How an antibody settles on a RelE toxin, one substitution at a time

The target is the addiction module toxin RelE from Candidatus Peregrinibacteria. RelE toxins are best known as the toxin half of bacterial toxin-antitoxin pairs, cutting messenger RNA on the ribosome. The binder is an antibody Fv, with a heavy chain (HC) and a light chain (LC). Structures and binding outcomes here are all computed, not measured, so read every effect as a prediction from models.

Target sequence: MPQLEFSRQFLKDVRKWRKSGQSMSLFNGFTGVIAHTWPPPKKYEPHILLGPFEGVWDVHLRQNWVLLLRFHAGIVRFLRMGTHADTILHLKHN

Starting design, HC then LC: VH: EVQLQQSGAELVRPGASVKLSCTASGFPIRNSVMHWVKQRPEQGLEWIGRINPYVDVTRYAPKFQDKATITADTSSNTAYLQLSSLTSEDTAVYYCTRSSPPNPGVLEYWGQGTTLTVSS VL: DIQMTQTTSSLSASLGDRVTISCRASQDINKNLNWYQQKPDGTVKLLIYYASRLQSGVPSRFSGSGSGTDYSLTISNLEQEDIATYFCQQSFDWHWTFGGGTKLEIK

Predicted starting complex, target first:
Amino acid sequence: MPQLEFSRQFLKDVRKWRKSGQSMSLFNGFTGVIAHTWPPPKKYEPHILLGPFEGVWDVHLRQNWVLLLRFHAGIVRFLRMGTHADTILHLKHN
Amino acid sequence: EVQLQQSGAELVRPGASVKLSCTASGFPIRNSVMHWVKQRPEQGLEWIGRINPYVDVTRYAPKFQDKATITADTSSNTAYLQLSSLTSEDTAVYYCTRSSPPNPGVLEYWGQGTTLTVSS
Amino acid sequence: DIQMTQTTSSLSASLGDRVTISCRASQDINKNLNWYQQKPDGTVKLLIYYASRLQSGVPSRFSGSGSGTDYSLTISNLEQEDIATYFCQQSFDWHWTFGGGTKLEIK
């Protein structure tokens, strides 16, 4: 079962998200799923980023609610949360 | 340059099915989300649904769940909309459109539209 | 589904006018609101995304504003090429919806 870790920046992102008045219920549901399974289910439309962000996963709780995650050695590390614009990492696109 | 080229106009009878196509150039659809939008004559735009070919996930507006089937063929860089059990209510222009990964909530590139006429 | 309402279905204005088009969501959509222009020939183009961000290549006389449930598109210094129908669209939910459109005419 994956262990969950939360970066300092991720915790700042959570505080920003809560200040916008957004419910955290979808996030809590996601952590419940991820605590027992990897990779994330397709409904989160997960993407693996390439290039300078290799090994980072982009998952979607809503259309414009993004999590950036890293999975390594049984640990899921939560890196960023926010809108696409607020997460500074870009998806690789052709 | 990014382009979405849609298949030509269709004239079909009630009860039939039709499959519309949208071929992309300038980007691989495997890394994009492709959408279909309906516009009846003198009416507004209706979002039908989308496909994310990377994970092969489709989503439909409730109105279209039993009417529409959206698929993609990444090898031919083409998205498809299949409409079944056609009625006069399906007479419309159908647009394919792309959302980009940096702004997946927006429809930034639009095809020219395909006119479908359902006539007895 | 989230309902998007544009109560004004058509609007007449003169060249050089400042025009404001309104859009209301049935719930808070947290600025996940886009504006599209459809020309008379059917061509559709994105103008504004995330309520207020101008799409590349769109003239700066277009601007968007709003939050929560209430949003607007403003066209300053109206030009002949701005004859079109304007649609708002929410992307907050996975199931997207458009407003009914506002047709802009020059009198």

Residues are numbered sequentially along each chain. In the starting model, HC CDR-H2 lies over the target's K42 to I48 stretch. There, HC R50 and HC R59 both form salt bridges with target E45, and HC V57 packs on target K42. HC P104, in CDR-H3, rests on target H84. The LC covers the neighboring strand, where LC W94 spreads over target E45, H60, R62 and Q63, LC F92 and LC W96 pack on target R62 and Q63 respectively, and LC N32 hydrogen-bonds to target N64. This design is the first reference, and each trial is compared with the reference of the moment.

Which direction does binding move with LC Y50G? LC Y50 sits in CDR-L2 and only grazes target N64 and T83.

Prediction: Downward, by a wide margin; the reference stays. The model no longer places the complex with confidence, so there are no new contacts to read. Glycine has no side chain, so the likely loss is the tyrosine's bulk and polar hydroxyl at this edge.

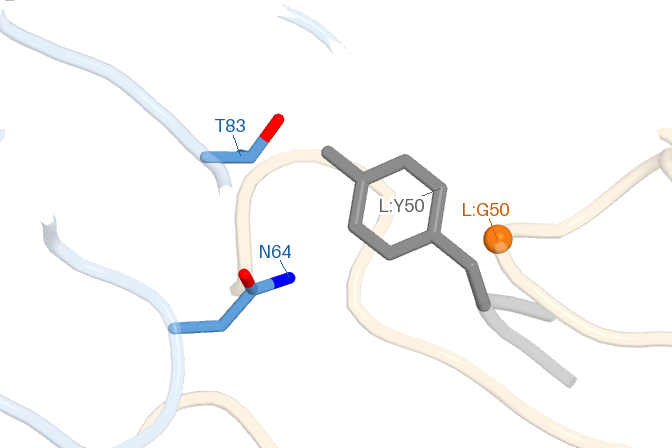
LC Y50G beside target N64 and T83, with the old side chain in gray, the new one in orange and the target's residues in blue. Each close-up shows one of several predicted models, with close polar atoms joined by dashes; the text goes by what most predictions agree on, which may be fewer bonds.

I'm deciding whether to order the variant with HC V57L and LC S91V. Does it bind the target better or worse than the reference? HC V57, in CDR-H2, packs on target K42, while LC S91, in CDR-L3, makes only glancing contact with target Q63.

Prediction: Much worse; the reference is unchanged. No trustworthy pose comes back. Both substitutions are modest in size, and the contacts explain neither the drop nor which one causes it.

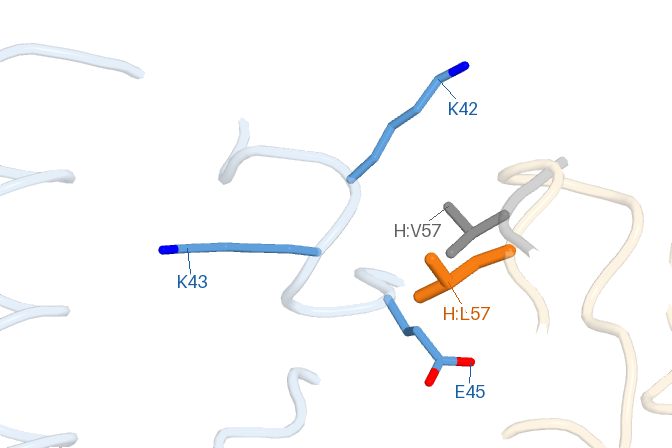
HC V57L near target K42, K43 and E45.

Does combining HC R50Y with LC W94E cost us anything in binding to the target? HC R50 forms a salt bridge with target E45 and hydrogen-bonds to Q63. LC W94, in CDR-L3, packs across target E45, H60, R62 and Q63.

Prediction: Yes, a great deal is lost, and the pair is dropped. The modeled pose falls apart. A plausible reason is that the pair removes a positive charge facing E45 and a broad aromatic surface together, though their shares can't be separated.

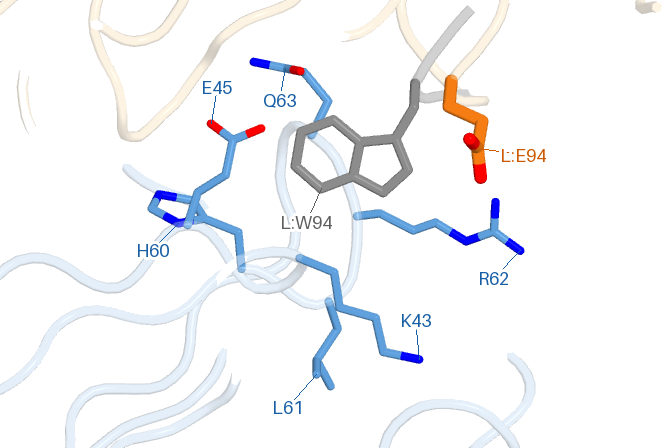
LC W94E laid onto the earlier design's pose, near target K43, E45, H60, L61, R62 and Q63.

What happens to affinity for the target when LC S91Y is introduced into the binder? The serine barely reaches target Q63.

Prediction: Affinity rises, and this variant becomes the new reference. LC Y91 now packs on both target Q63 and N64. The likely reason is simple: a large aromatic ring covers surface that a small serine cannot.

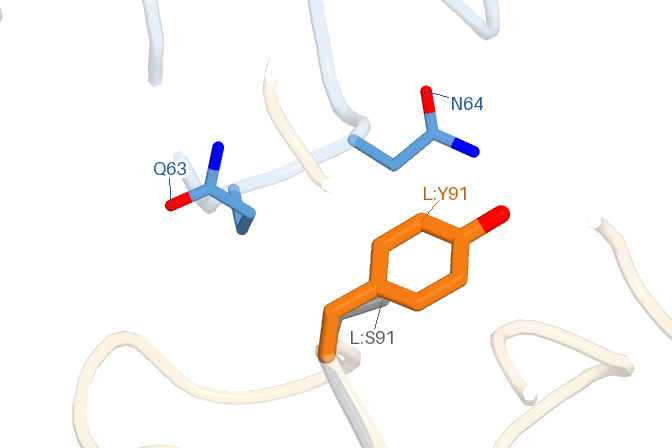
LC S91Y against target Q63 and N64.

Which direction does binding move with HC P28S and LC F92Q? HC P28, in CDR-H1, has no steady contact with the target. LC F92, in CDR-L3, packs on target R62.

Prediction: Downward, so the reference holds. HC S28 still touches nothing lasting, and LC Q92 only skims target Q22 and R62, although LC N32 picks up packing on target N64. Losing the phenylalanine's aromatic surface is the likelier cause, but the two substitutions are not tested apart.

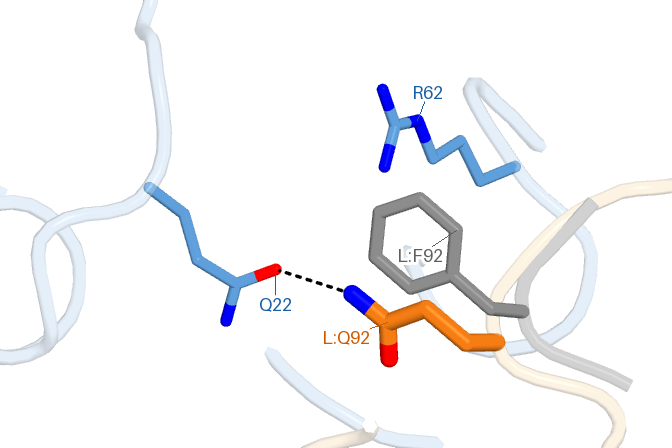
LC F92Q near target Q22 and R62.

I'm deciding whether to order the variant with HC V55L and LC W96D. Does it bind the target better or worse than the reference? HC V55 packs on target E45 and P46, and LC W96 packs on target Q63.

Prediction: Better, and the pair is carried forward as the new reference. HC L55 keeps its packing on target E45 but not on P46. LC D96 hydrogen-bonds to target Q63, which suggests that a small, polar partner suits this polar residue. Nearby, LC D28 gains a backbone hydrogen bond to target Q22, while HC Y54 loses its packing on H47. Which substitution deserves the credit is still open.

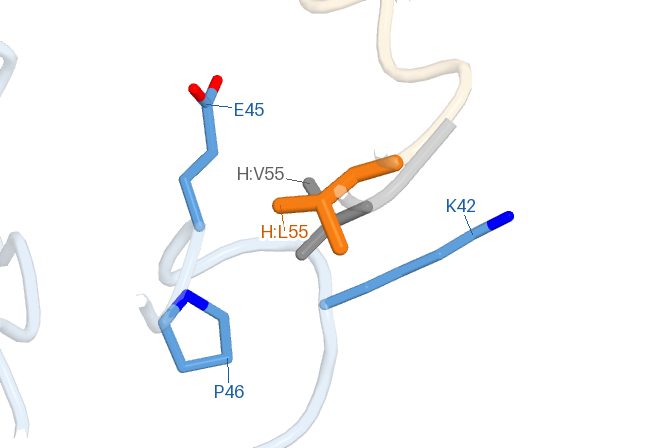
HC V55L near target K42, E45 and P46.

Does pairing HC P104Y with LC W94Q cost us anything in binding to the target? HC P104 now packs on target Q63 and H84. LC W94 packs on target E45, H60, L61, R62 and Q63, and its side chain hydrogen-bonds to the backbone of L61.

Prediction: Yes, binding is lost heavily, and the reference stays put. The model finds no dependable arrangement. Glutamine offers far less surface than tryptophan, which may account for part of this, but the bulkier residue at HC 104 could matter as well.

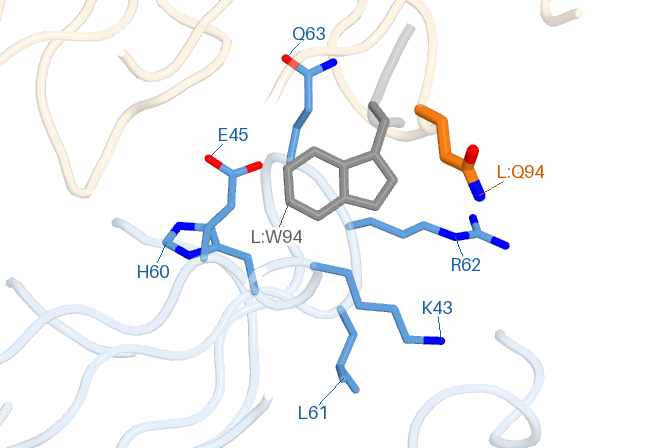
LC W94Q near target K43, E45, H60, L61, R62 and Q63.

What happens to affinity for the target when HC R59W and HC P102H are introduced into the binder? HC R59 forms a salt bridge with target E45, and its side chain hydrogen-bonds to the backbone of K43. HC P102, in CDR-H3, lightly brushes target H84, L89 and K92.

Prediction: Affinity falls sharply, and the pair is rejected. The antibody shifts on the target. HC H102 gains a hydrogen bond to target D58 and packs on H47 and D58, but HC W59 merely skims K43 and E45, and HC N52 loses its hydrogen bond to E45. Tryptophan carries no charge to answer E45, a likely contributor that this pair cannot prove.

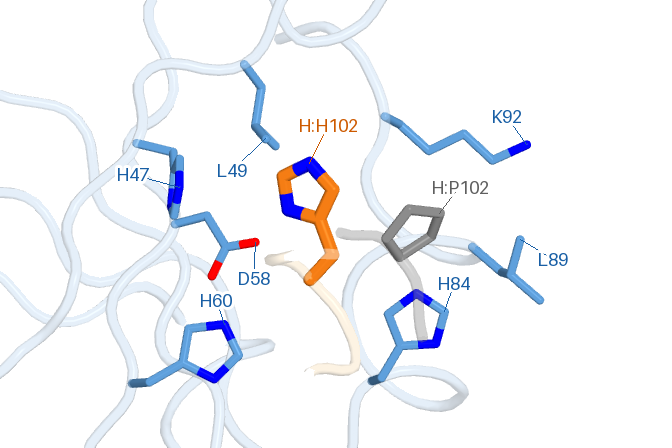
HC P102H near target H47, L49, D58, H60, H84, L89 and K92.

Which direction does binding move with LC F92D? In the current reference, LC F92 packs on target W17, Q22, R62, N64 and W65, and its backbone hydrogen-bonds with the backbones of Q63 and N64.

Prediction: Nowhere; it stays about flat, and the reference is kept. LC D92 trades that packing for a salt bridge with target R62. LC Y50 loses its packing on A85 and its hydrogen bond to D86. The new charge pairing probably offsets the lost aromatic contact.

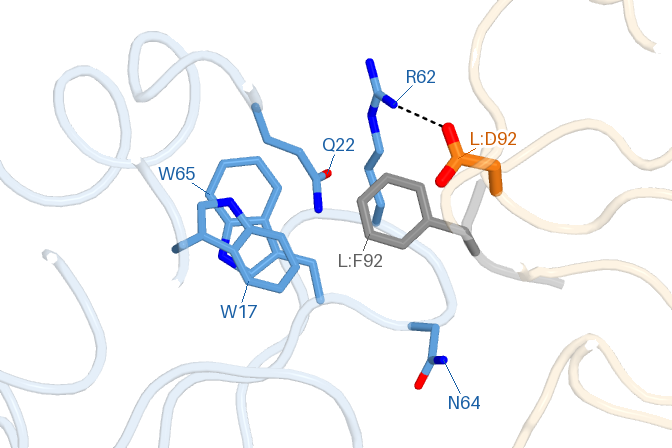
LC F92D near target W17, Q22, R62, N64 and W65.

I'm deciding whether to order the variant with LC F92M and LC D96V. Does it bind the target better or worse than the reference? LC F92 has the broad packing just described, and LC D96 hydrogen-bonds to target Q63.

Prediction: Worse, so it is not adopted. LC M92 only grazes target Q22, R62 and Q63, and LC V96 has just a faint touch on Q63. Methionine brings neither an aromatic ring nor a charge, and valine cannot replace the aspartate's hydrogen bond, so both may contribute.

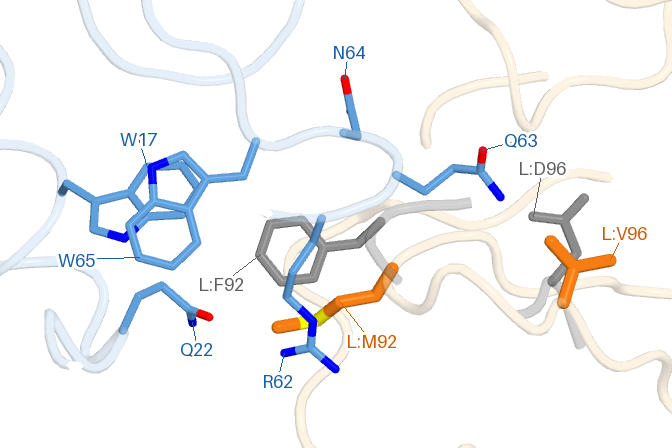
LC F92M and LC D96V near target W17, Q22, R62, Q63, N64 and W65.

Does making LC Y50G and LC Y91K together cost us anything in binding to the target? LC Y50 now hydrogen-bonds to target T83 and D86 and packs on T83 and A85. LC Y91 packs on target N64, with a backbone hydrogen bond to Q63.

Prediction: Yes, binding is lost, and the reference remains. LC G50 has no steady contact, while LC K91 keeps only the backbone hydrogen bond. The glycine's missing side chain is a likely reason, in line with the earlier trial of LC Y50G alone, though LC Y91K may add to the loss.

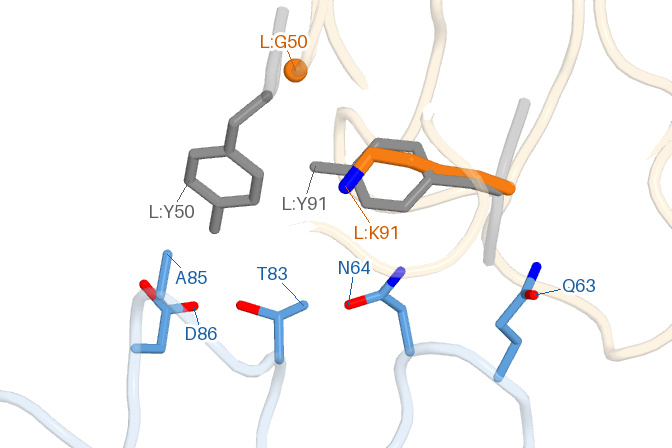
LC Y91K and LC Y50G near target Q63, N64, T83, A85 and D86.

What happens to affinity for the target when HC L55I and HC R59G are introduced into the binder? HC L55 packs on target E45. HC R59 has its salt bridge with E45 and its hydrogen bond to the backbone of K43.

Prediction: Affinity falls a long way, and the reference is untouched. HC I55 still packs on E45 and adds P46, but HC G59 reaches nothing and the binder shifts, with HC P101 and HC P102 finding new contacts. Losing the arginine's charge is the likelier culprit, since the isoleucine keeps its packing.

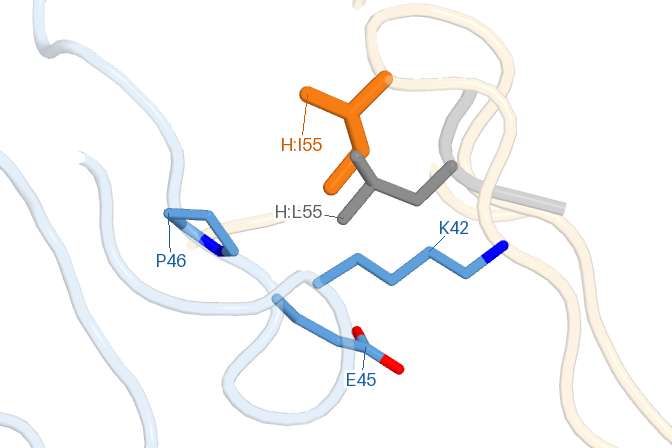
HC L55I near target K42, E45 and P46.

Which direction does binding move with HC L55V and LC Y91S? Both restore the starting residues. HC L55 packs on target E45, and LC Y91 packs on N64 alongside its backbone hydrogen bond to Q63.

Prediction: Upward, and this variant becomes the new reference. HC V55 still packs on E45, and LC S91 keeps the backbone hydrogen bond. Around them, HC Y54 packs on target H47, HC P104 on N64 and LC N30 on W17. Perhaps the smaller side chains let neighbors settle closer, but the pair doesn't show which one matters.

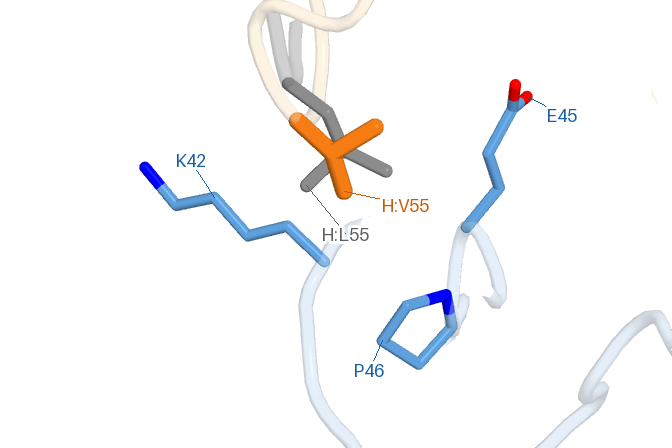
HC L55V near target K42, E45 and P46.

I'm deciding whether to order the LC F92D variant of this updated binder. Does it bind the target better or worse than the reference? LC F92 packs on target W17, Q22, R62 and N64, with backbone hydrogen bonds to Q63 and N64.

Prediction: Neither, it's about the same, and the reference is retained. LC D92 again forms a salt bridge with target R62 and keeps the backbone link to Q63, while LC Y50 loses its packing on A85 and LC N30 its packing on W17. As before, charge pairing seems to make up for lost packing.

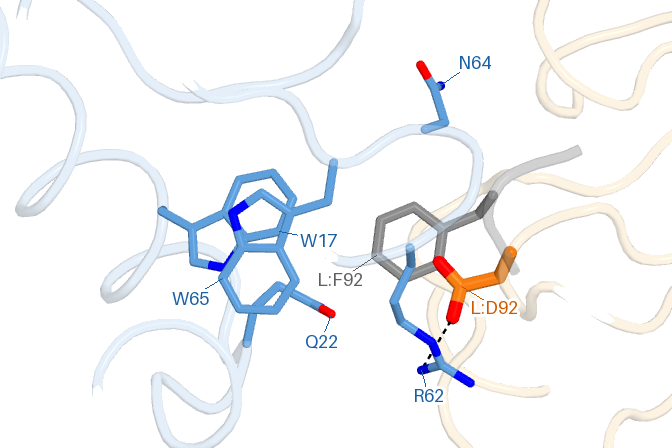
LC F92D in the updated binder, near target W17, Q22, R62, N64 and W65.

Does HC N103D cost us anything in binding to the target? HC N103, in CDR-H3, has no steady contact.

Prediction: No cost; binding holds about level, and the reference does not change. HC D103 hydrogen-bonds to target N64, but HC P104 loses its packing on N64 and LC N30 its packing on W17. The new polar contact is probably balanced by those losses.

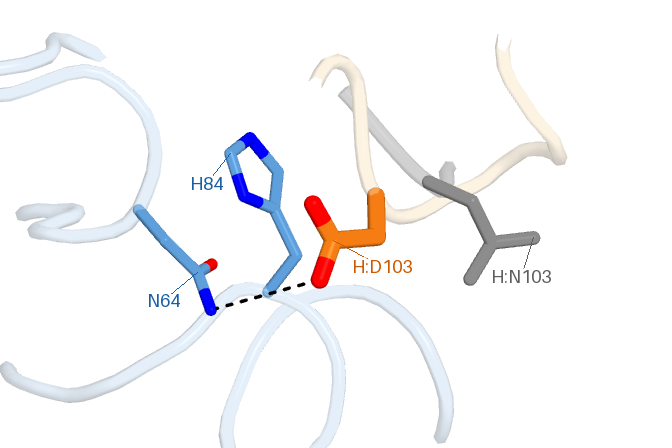
HC N103D near target N64 and H84.

The best design overall is therefore the one that restores HC V55 and LC S91. It differs from the start only by LC W96D, and it is predicted to bind far better.

Best design, HC then LC: VH: EVQLQQSGAELVRPGASVKLSCTASGFPIRNSVMHWVKQRPEQGLEWIGRINPYVDVTRYAPKFQDKATITADTSSNTAYLQLSSLTSEDTAVYYCTRSSPPNPGVLEYWGQGTTLTVSS VL: DIQMTQTTSSLSASLGDRVTISCRASQDINKNLNWYQQKPDGTVKLLIYYASRLQSGVPSRFSGSGSGTDYSLTISNLEQEDIATYFCQQSFDWHDTFGGGTKLEIK

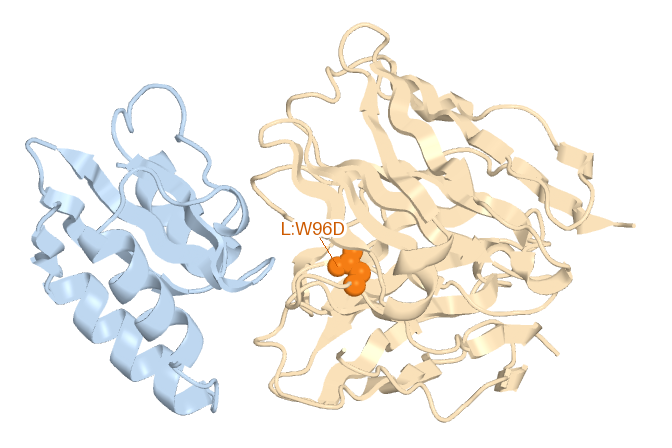
The whole final complex, with the target in pale blue, the binder in pale orange and the side chain that differs from the start as orange spheres.

What does this target want from a binder? The clearest lesson is at LC 96, where start and finish differ by that residue alone: the predictions favor aspartate, which hydrogen-bonds to target Q63, over tryptophan. Valine there did worse, though alongside another substitution.

Around target E45, they favor keeping positive charge at HC R50 and HC R59. Every replacement tried was uncharged and fell far behind, but always with a partner substitution. LC W94 comes with the same caveat: its wide aromatic surface looks valuable, and glutamate and glutamine both did badly in pairs.

LC 50 wants a tyrosine that can both pack and hydrogen-bond near T83, A85 and D86; glycine lost ground alone and in a pair. At LC 92, facing R62, phenylalanine and aspartate come out about equal, while glutamine and methionine, each tested in a pair, fared worse.

LC 91 depends on its surroundings. Tyrosine helped while LC W96 was present, yet serine belongs to the best design once LC D96 is in place. HC V55 and HC P104 are reasonable to keep, though neither was tested alone. Above all, the predictions advise against stripping charge from the E45 side or side-chain bulk from LC 50, and against assuming that a larger residue is always an improvement.